The target is a viral KTSC domain-containing protein.

Target sequence: MNKQEILNEFRKKQYFAFSFQKADGSVRYALGTNDNEYISKYWNPSKEGGYEEPEDVVRYFDVDANAWRSFRVDRFISMEPY

Starting antibody Fv, with heavy chain (HC) and light chain (LC) each numbered sequentially: VH: QVQLTESGPGLVAPSQSLSITCTVSGFSSTFYDDHWVRQPPGKGLEWLVVIHSNGQTNYNSALKSRLSISKDNSKSQVFLKMNSLQTDDTAMYYCARDIFLRYWGQGTTLTVSS VL: DIELTQSPATLSVTPGDSVSLSCRASQSVGFRLHWYQQKSHESPRLLIKYRDVLMSGIPSRFSGSGSGTDFTLSINSVETEDFGMYFCQQIKTLPGTFGGGTKLEIK

Folding the sequences together gives this model.
């Protein structure tokens, strides 16, 4: 699955569950969100002007960490269907 | 409609090996995890192993030396092998799919008896 | 490995009663705790994911709460179809683990 395909799947739901392989080889089971009202409680976009996301990385807002997290496109494993 | 169906030997003697197969139909995603879970008669659920969509595996640490999981994507099949069976391995064996084990098979009974 | 302890082991109730089932983890799982129902002679069914998100088709009388190490499954006004086994599960870290279960039975 390429980056655009992953992003398209994530945008299908306001909350999305998936898994990926971390740099240490372990599997992370993650819950991400696109809910701007939720995200604004923990992050202020006006402080991060000029951010550019690398092409081989997906950035998502992690509900466990209440912070932005990222993973490499080639380490994506699985996602909740639906 | 997603269906998982386990098939296995039913009755096996102690010290022999178990091979059971999970056949999956009706699932359209290619990004899924497959799990094996067992349940001894009248007891709770014990998670055994997962095989991830990328082929990586993770095993129940207490059983790791006796377990092996593999899959054949062209046949939509997942395989569990367990060595050195003892009578306390008698249980219902389930396969399950998805991150949250949303889809379950009906199970296959294994009896380990002389 | 993360150990999950469910209590009570058995809960005897009359239909119409409201009940709470407990699951305690040996270390924090945040809110990554899931609940399954298993009726007699059936496979487990996922009821609730991530502590409090009801799966599609699950009646609203079921709810989940808690965080960290202490979690509760609540059933408001138990119906006869609700009798059976209830298991909690964590899959924050592998291996995934299940609790020992609570049997909900008719009084």
């Amino acid at each position: 699955m390429n980056k655009q395909e992953i992003l398209n799947e994530f945008r299908k739901k306001q909350y999305f569950a998936f898994s990926f392989q971390k740099a240490d080889g372990s599997v992370r089971y993650a819950l991400g969100t696109n809910d701007n009202e939720y995200i604004s409680k923990y992050w202020n976009p006006s402080k991060e002007g000029g951010y550019e996301e690398p092409e081989d990385v997906v950035r998502y807002f992690d509900v466990d960490a209440n912070a932005w997290r990222s993973f490499r496109v080639d380490r994506f494993i699985s996602m909740e269907p639906y | 409609q997603v269906q998982l169906t386990e098939s296995g030997p039913g009755l096996v003697a102690p010290s022999q090996s178990l091979s059971i197969t999970c056949t999956v139909s009706g699932f359209s995603s290619t990004f899924y995890d497959d799990h094996w879970v067992r349940q001894p008669p009248g007891k709770g659920l014990e998670w055994l192993v997962v095989i991830h969509s990328n082929g990586q595996t993770n095993y129940n640490s207490a059983l790791k030396s006796r377990l092996s999981i593999s899959k054949d994507n062209s046949k939509s099949q997942v395989f569990l092998k367990m060595n050195s069976l003892q009578t306390d391995d008698t249980a219902m064996y389930y396969c399950a799919r998805d991150i949250f084990l949303r889809y379950w098979g009906q199970g296959t009974t294994l009896t380990v008896s002389s | 490995d993360i150990e999950l302890t469910q209590s009570p082991a058995t809960l005897s109730v009359t239909p119409g009663d409201s009940v709470s089932l407990s699951c305690r983890a040996s270390q924090s799982v945040g809110f990554r705790l899931h609940w399954y129902q298993q009726k007699s002679h059936e496979s487990p069914r996922l009821l609730i994911k991530y502590r409090d998100v009801l799966m599609s088709g699950i009646p609203s009388r079921f709810s989940g709460s808690g965080s960290g190490t202490d979690f509760t499954l609540s059933i408001n006004s138990v119906e006869t179809e609700d009798f059976g086994m209830y298991f909690c599960q964590q899959i924050k870290t592998l291996p995934g683990t299940f609790g020992g279960g609570t049997k909900l039975e008719i009084k």

All structures here are computed, and each mutation's effect is judged from the predicted interface, not measured.

The first variant is HC Q56L + HC R102Q + LC R32F. HC Gln56 hydrogen-bonds to target Gln21 and the Gly25 backbone, while HC Arg102 grazes target Pro81. LC Arg32 forms a salt bridge with target Asp64 and a hydrogen bond to the Tyr29 backbone. The modelled interface deteriorates sharply, leaving no reliable pose. Losing several polar contacts at once may be responsible, but no single mutation can be blamed. The starting design remains the incumbent.

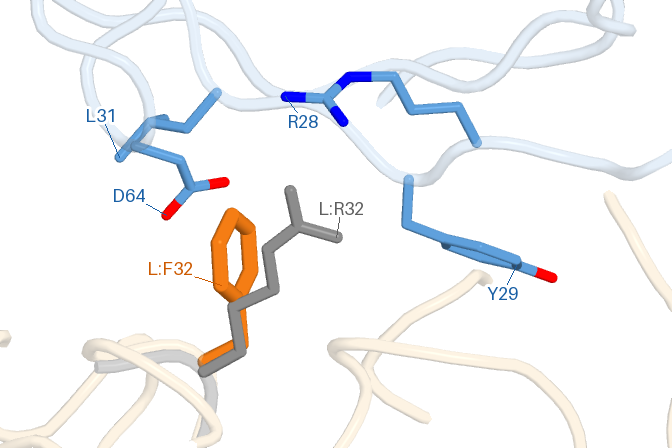
LC R32F overlaid on the earlier pose near target Arg28, Tyr29 and Asp64, with the old side chain gray, the new one orange and target residues blue. Throughout, dashed lines are the polar contacts of just the one model drawn; only those that persist from model to model count as bonds in the text.

LC F31G removes a CDR-L1 ring that rests on target Leu31 and Val63. The variant scores below the incumbent and cannot be placed with confidence. Glycine probably leaves this hydrophobic patch uncovered and may loosen the loop.

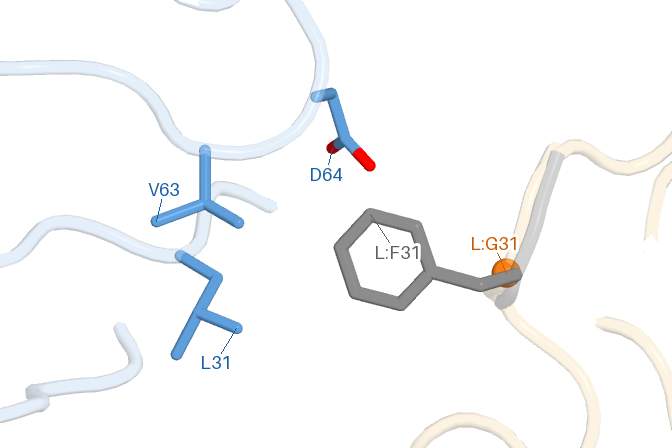
LC F31G overlaid on the earlier pose, with target Leu31, Val63 and Asp64.

Next comes HC D33E + HC I99M + LC F31I. HC Asp33 in CDR-H1 hydrogen-bonds to target Tyr29 and Ser78, HC Ile99 in CDR-H3 lies against target Phe18, Tyr29 and Met79, and LC Phe31 covers the patch just described. The modelled interface improves, and this becomes the incumbent. HC Glu33 both bonds to and packs against target Tyr29, and HC Met99 contacts target Ala17, Phe18 and Met79. LC Ile31 touches target Val63 and Asp64, adding a backbone hydrogen bond to the latter. The longer HC side chains may fit the target's strands better, though the credit cannot be divided.

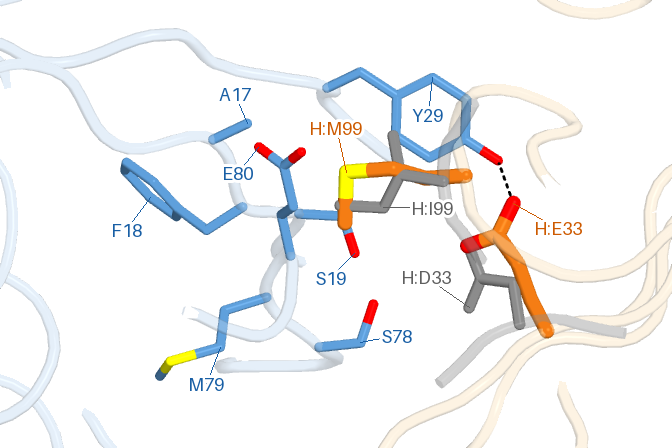
HC I99M and HC D33E among target Ala17, Phe18, Tyr29, Ser78 and Met79.

HC E33Q turns the carboxylate bonded to target Tyr29 into an amide. It scores far below the incumbent, with no dependable pose. Glutamine is similar in size and can also hydrogen-bond, so the known contacts do not explain so large a drop.

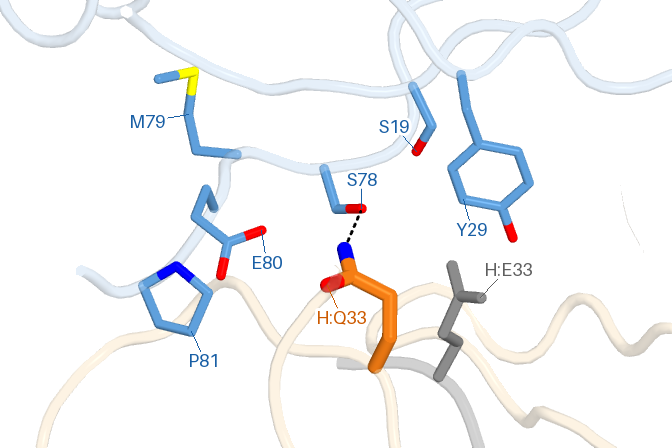
HC E33Q with target Ser19, Tyr29, Ser78 and Glu80.

HC E33Y puts an aromatic ring in place of the same glutamate beside target Tyr29. Again the modelled interface deteriorates steeply and the placement is uncertain. A broad, rigid ring may not fit here.

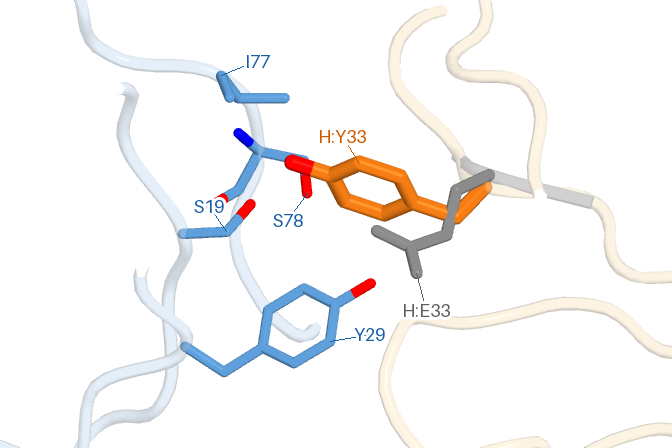
HC E33Y overlaid on the earlier pose, with target Ser19, Tyr29, Ile77 and Ser78.

LC I91E changes a CDR-L3 residue that leans on target Tyr29. The result falls below the incumbent. LC Glu91 still touches that ring, and HC Gln56 picks up target Val27. The likely cost is partly burying a charge where a hydrocarbon sat.

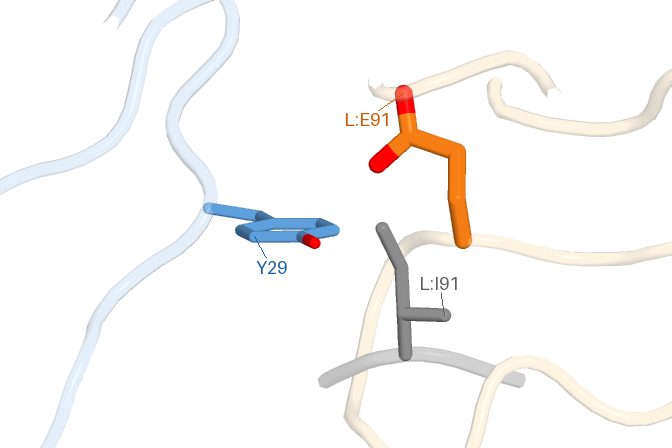
LC I91E beside target Tyr29.

In HC S29A + HC S53E + LC R32K, HC Ser29 only brushes target Pro81, while HC Ser53 in CDR-H2 hydrogen-bonds to the target Ile77 backbone. LC Arg32 holds its bonds to target Asp64 and Tyr29, close to the like charges of target Arg28 and Arg69. This variant scores far below the incumbent and yields no credible pose. Glutamate cannot donate serine's hydrogen bond, and lysine has fewer donors than arginine, but their effects are not separated.

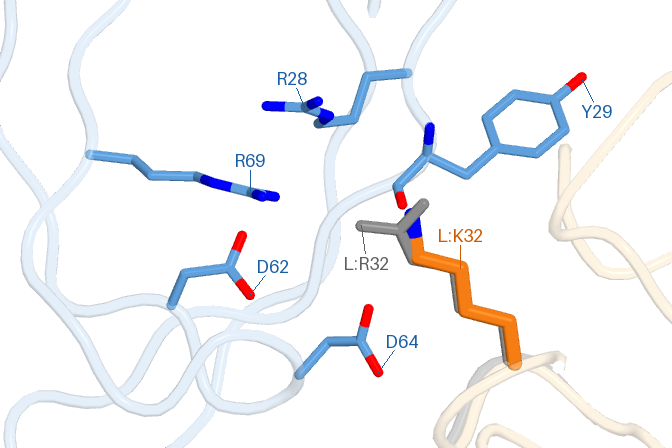
LC R32K overlaid on the earlier pose, with target Arg28, Tyr29, Asp64 and Arg69.

HC D98S alters a CDR-H3 aspartate in marginal contact with target Pro81. It scores above the incumbent and replaces it. HC Ser98 hydrogen-bonds to target Glu80, which also gains packing from HC Tyr32 and a backbone hydrogen bond from HC Met99. HC Phe31 gives up target Met1, Phe76 and Ser78. Exchanging an acid for a small donor probably lets the loop settle against target Glu80, even though that brings HC Glu33 near a like charge.

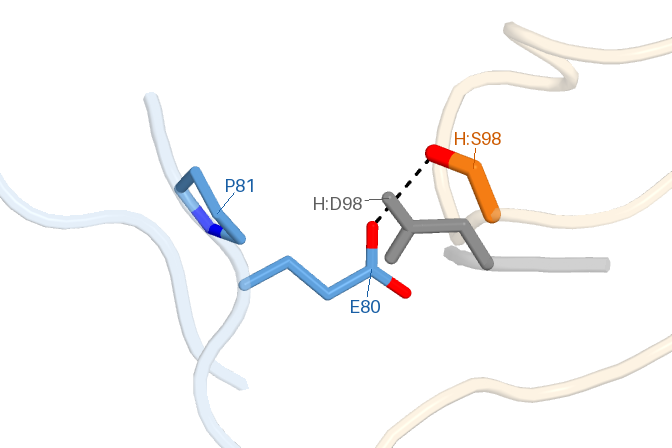
HC D98S with target Glu80 and Pro81.

HC M99I restores the original residue where methionine now touches target Ala17, Phe18, Tyr29 and Glu80. The modelled interface deteriorates. Isoleucine keeps only target Phe18 and Tyr29, and both the backbone bond to target Glu80 and the HC Gln56 bond to target Gln21 disappear. A shorter, β-branched side chain seems unable to span this surface.

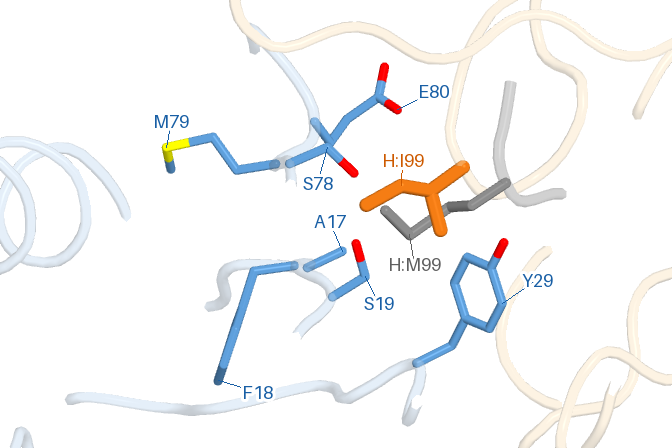
HC M99I with target Ala17, Phe18, Tyr29 and Glu80.

HC M99F offers that same surface a ring instead of methionine. The variant scores level with the incumbent, and methionine stays. HC Phe99 preserves the contacts and adds target Ser19, while HC Glu33 gains a backbone hydrogen bond to target Glu80. Either long hydrophobic side chain appears to serve.

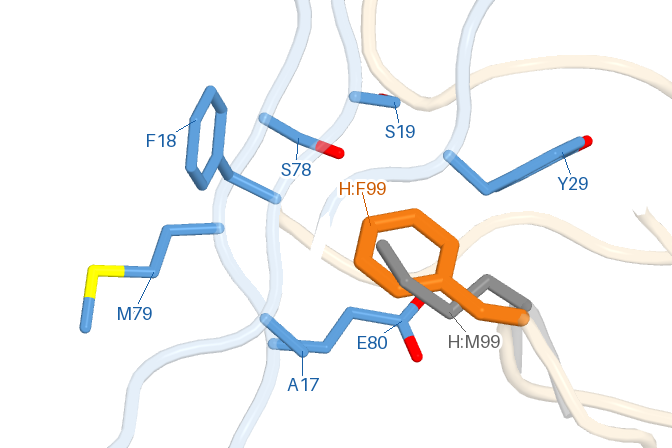
HC M99F with target Ala17, Phe18, Ser19, Tyr29 and Glu80.

LC Y50L replaces a CDR-L2 tyrosine lying against target Leu31 and Tyr82. The modelled interface is about as good as before, and the mutation is not kept. Leucine retains only target Leu31. Elsewhere, gains such as HC His52 on target Tyr29 may offset losses such as the LC Ile31 bond to target Asp64.

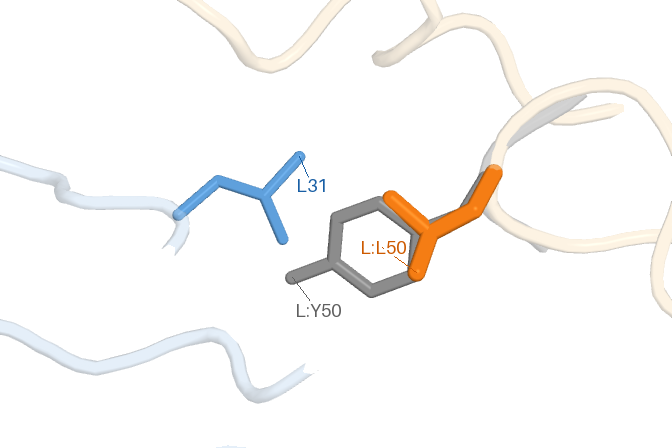
LC Y50L near target Leu31, with the old binder overlaid on the new pose.

HC H52L + HC S53T + HC Q56Y reworks CDR-H2, where these residues respectively touch target Val27, bond to the Ile77 backbone and bond to Gln21. The outcome is essentially unchanged, so the incumbent stands. HC Leu52 contacts target Val27 and Ile77, HC Thr53 keeps the hydrogen bond and adds target Ser78, and HC Tyr56 rests on target Val27. Extra packing plausibly compensates for the lost bond to target Gln21.

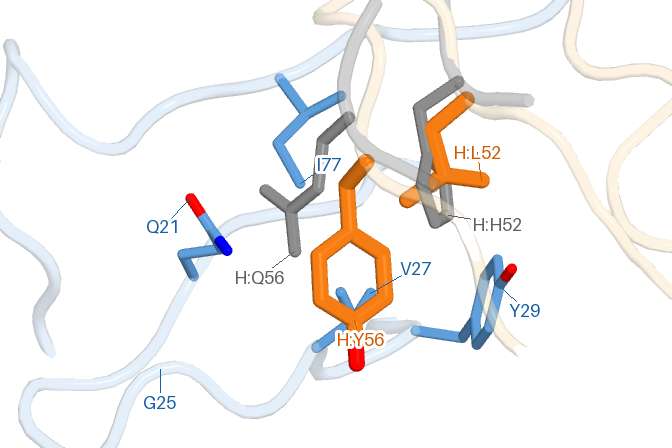
HC H52L and HC Q56Y with target Gln21, Gly25, Val27 and Ile77.

LC V29L enlarges a CDR-L1 residue that scarcely reaches target Asp64. It makes no clear difference and is set aside. Leucine is equally peripheral, and LC Ile91 loses its contact with target Tyr29 at no evident cost.

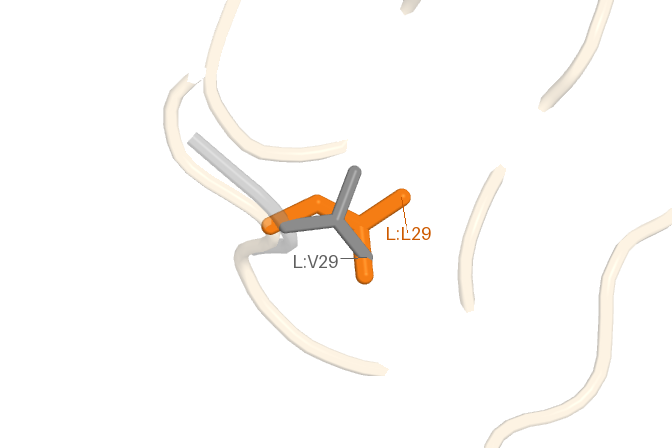
LC V29L, with no target residue near enough to be drawn.

LC R32F, now on its own, removes the arginine that bonds to target Asp64 and the Tyr29 backbone while sitting near target Arg28. The modelled interface improves, giving a new incumbent. LC Phe32 packs against target Tyr29, Ala30 and Asp64. LC Ile31 reaches target Leu31, HC Phe100 reaches target Tyr82, and HC Glu33 gains a backbone bond to target Glu80. Better packing and relief of charge repulsion probably outweigh the salt bridge. The first variant's collapse may therefore reflect its other mutations or the earlier background.

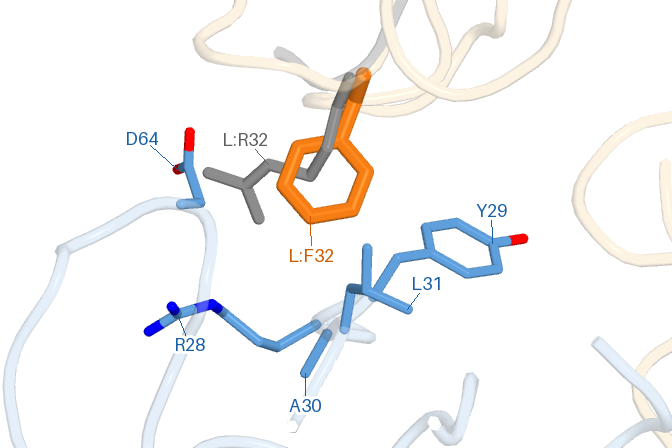
LC R32F with target Arg28, Tyr29, Ala30 and Asp64.

HC S98I replaces the hydroxyl bonded to target Glu80 with a branched hydrocarbon. This scores below the incumbent. Isoleucine packs on target Pro81, but HC Phe31, Tyr32 and Glu33 lose interactions with target Ser78 or Glu80. Despite some new packing nearby, the added bulk seems to disturb how CDR-H1 meets this strand.

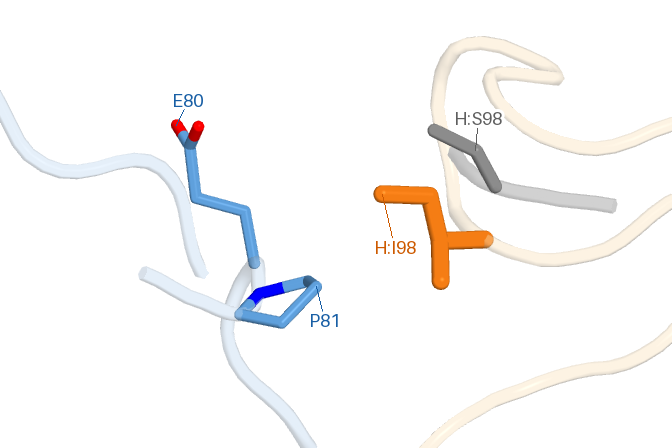
HC S98I with target Glu80 and Pro81.

HC E33K reverses the charge of a residue that bonds to target Tyr29 and lies near target Glu80. The modelled interface holds steady, and glutamate is retained. Lysine hydrogen-bonds to target Ser19 and keeps both the Tyr29 packing and the backbone bond to Glu80, although HC Ser98 loses its own bond. Negative charge is thus dispensable in this background. A slender side chain with a charged tip may be what suits the site, which would also fit the glutamine and tyrosine results.

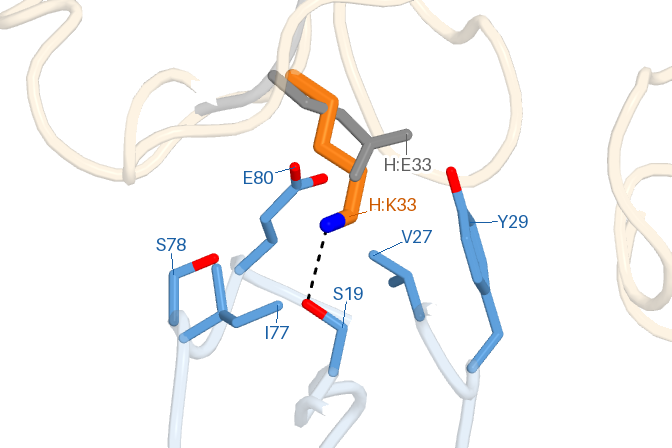
HC E33K with target Ser19, Tyr29 and Glu80.

HC E33V + HC M99S + LC F32S shrinks three residues that all contact target Tyr29. HC Met99 also covers target Phe18, Ser19 and Glu80, and LC Phe32 covers target Ala30 and Asp64. The modelled interface deteriorates. HC Val33 and HC Ser99 now pack only on target Tyr29, the latter keeping its backbone bond to Glu80, and LC Ser32 hydrogen-bonds to target Asp64. Reduced coverage is the probable cause, though no one mutation is isolated.

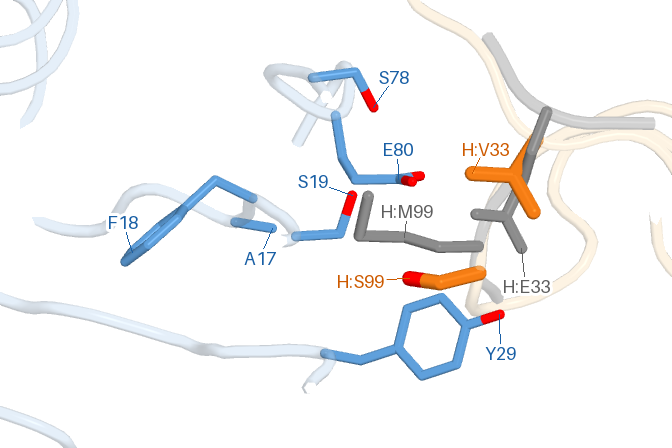
HC M99S and HC E33V with target Phe18, Ser19, Tyr29 and Glu80.

The best design carries HC D33E + HC D98S + HC I99M + LC F31I + LC R32F. It scores far above the start, and its interface is predicted with confidence.

Final sequence: VH: QVQLTESGPGLVAPSQSLSITCTVSGFSSTFYEDHWVRQPPGKGLEWLVVIHSNGQTNYNSALKSRLSISKDNSKSQVFLKMNSLQTDDTAMYYCARSMFLRYWGQGTTLTVSS VL: DIELTQSPATLSVTPGDSVSLSCRASQSVGIFLHWYQQKSHESPRLLIKYRDVLMSGIPSRFSGSGSGTDFTLSINSVETEDFGMYFCQQIKTLPGTFGGGTKLEIK

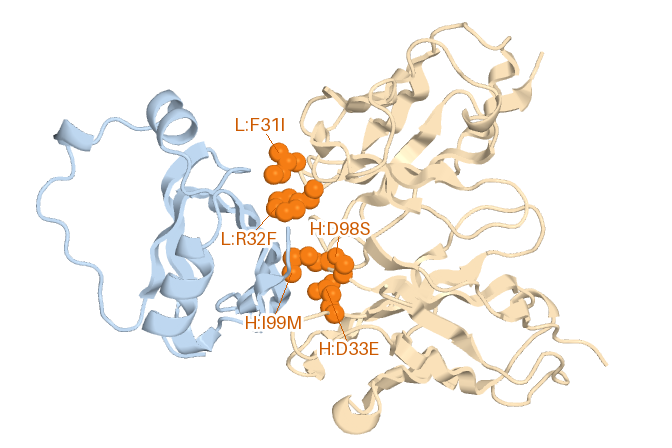
The final complex, with the target pale blue, the binder pale orange and side chains that differ from the start as orange spheres.

The predictions favor a binder that surrounds target Tyr29, using HC Glu33 and Met99 together with LC Phe32, Ile91 and Leu94. They prefer a long hydrophobic residue, methionine or phenylalanine, at HC 99, and glutamate or lysine at HC 33. At HC 98, a small neutral hydrogen-bond donor suits target Glu80. On the light chain, they favor hydrophobic cover of target Leu31 and Val63 from LC 31 and an aromatic ring at LC 32, with LC Lys92 supplying a salt bridge to target Asp64. LC 29, LC 50 and CDR-H2 allow some variation, though the tolerated CDR-H2 variant keeps a hydroxyl at HC 53 for the target Ile77 backbone.

The models disfavor glutamine or tyrosine at HC 33, aspartate or isoleucine at HC 98, isoleucine at HC 99, glycine at LC 31 and glutamate at LC 91, as well as shrinking several side chains around target Tyr29 at once.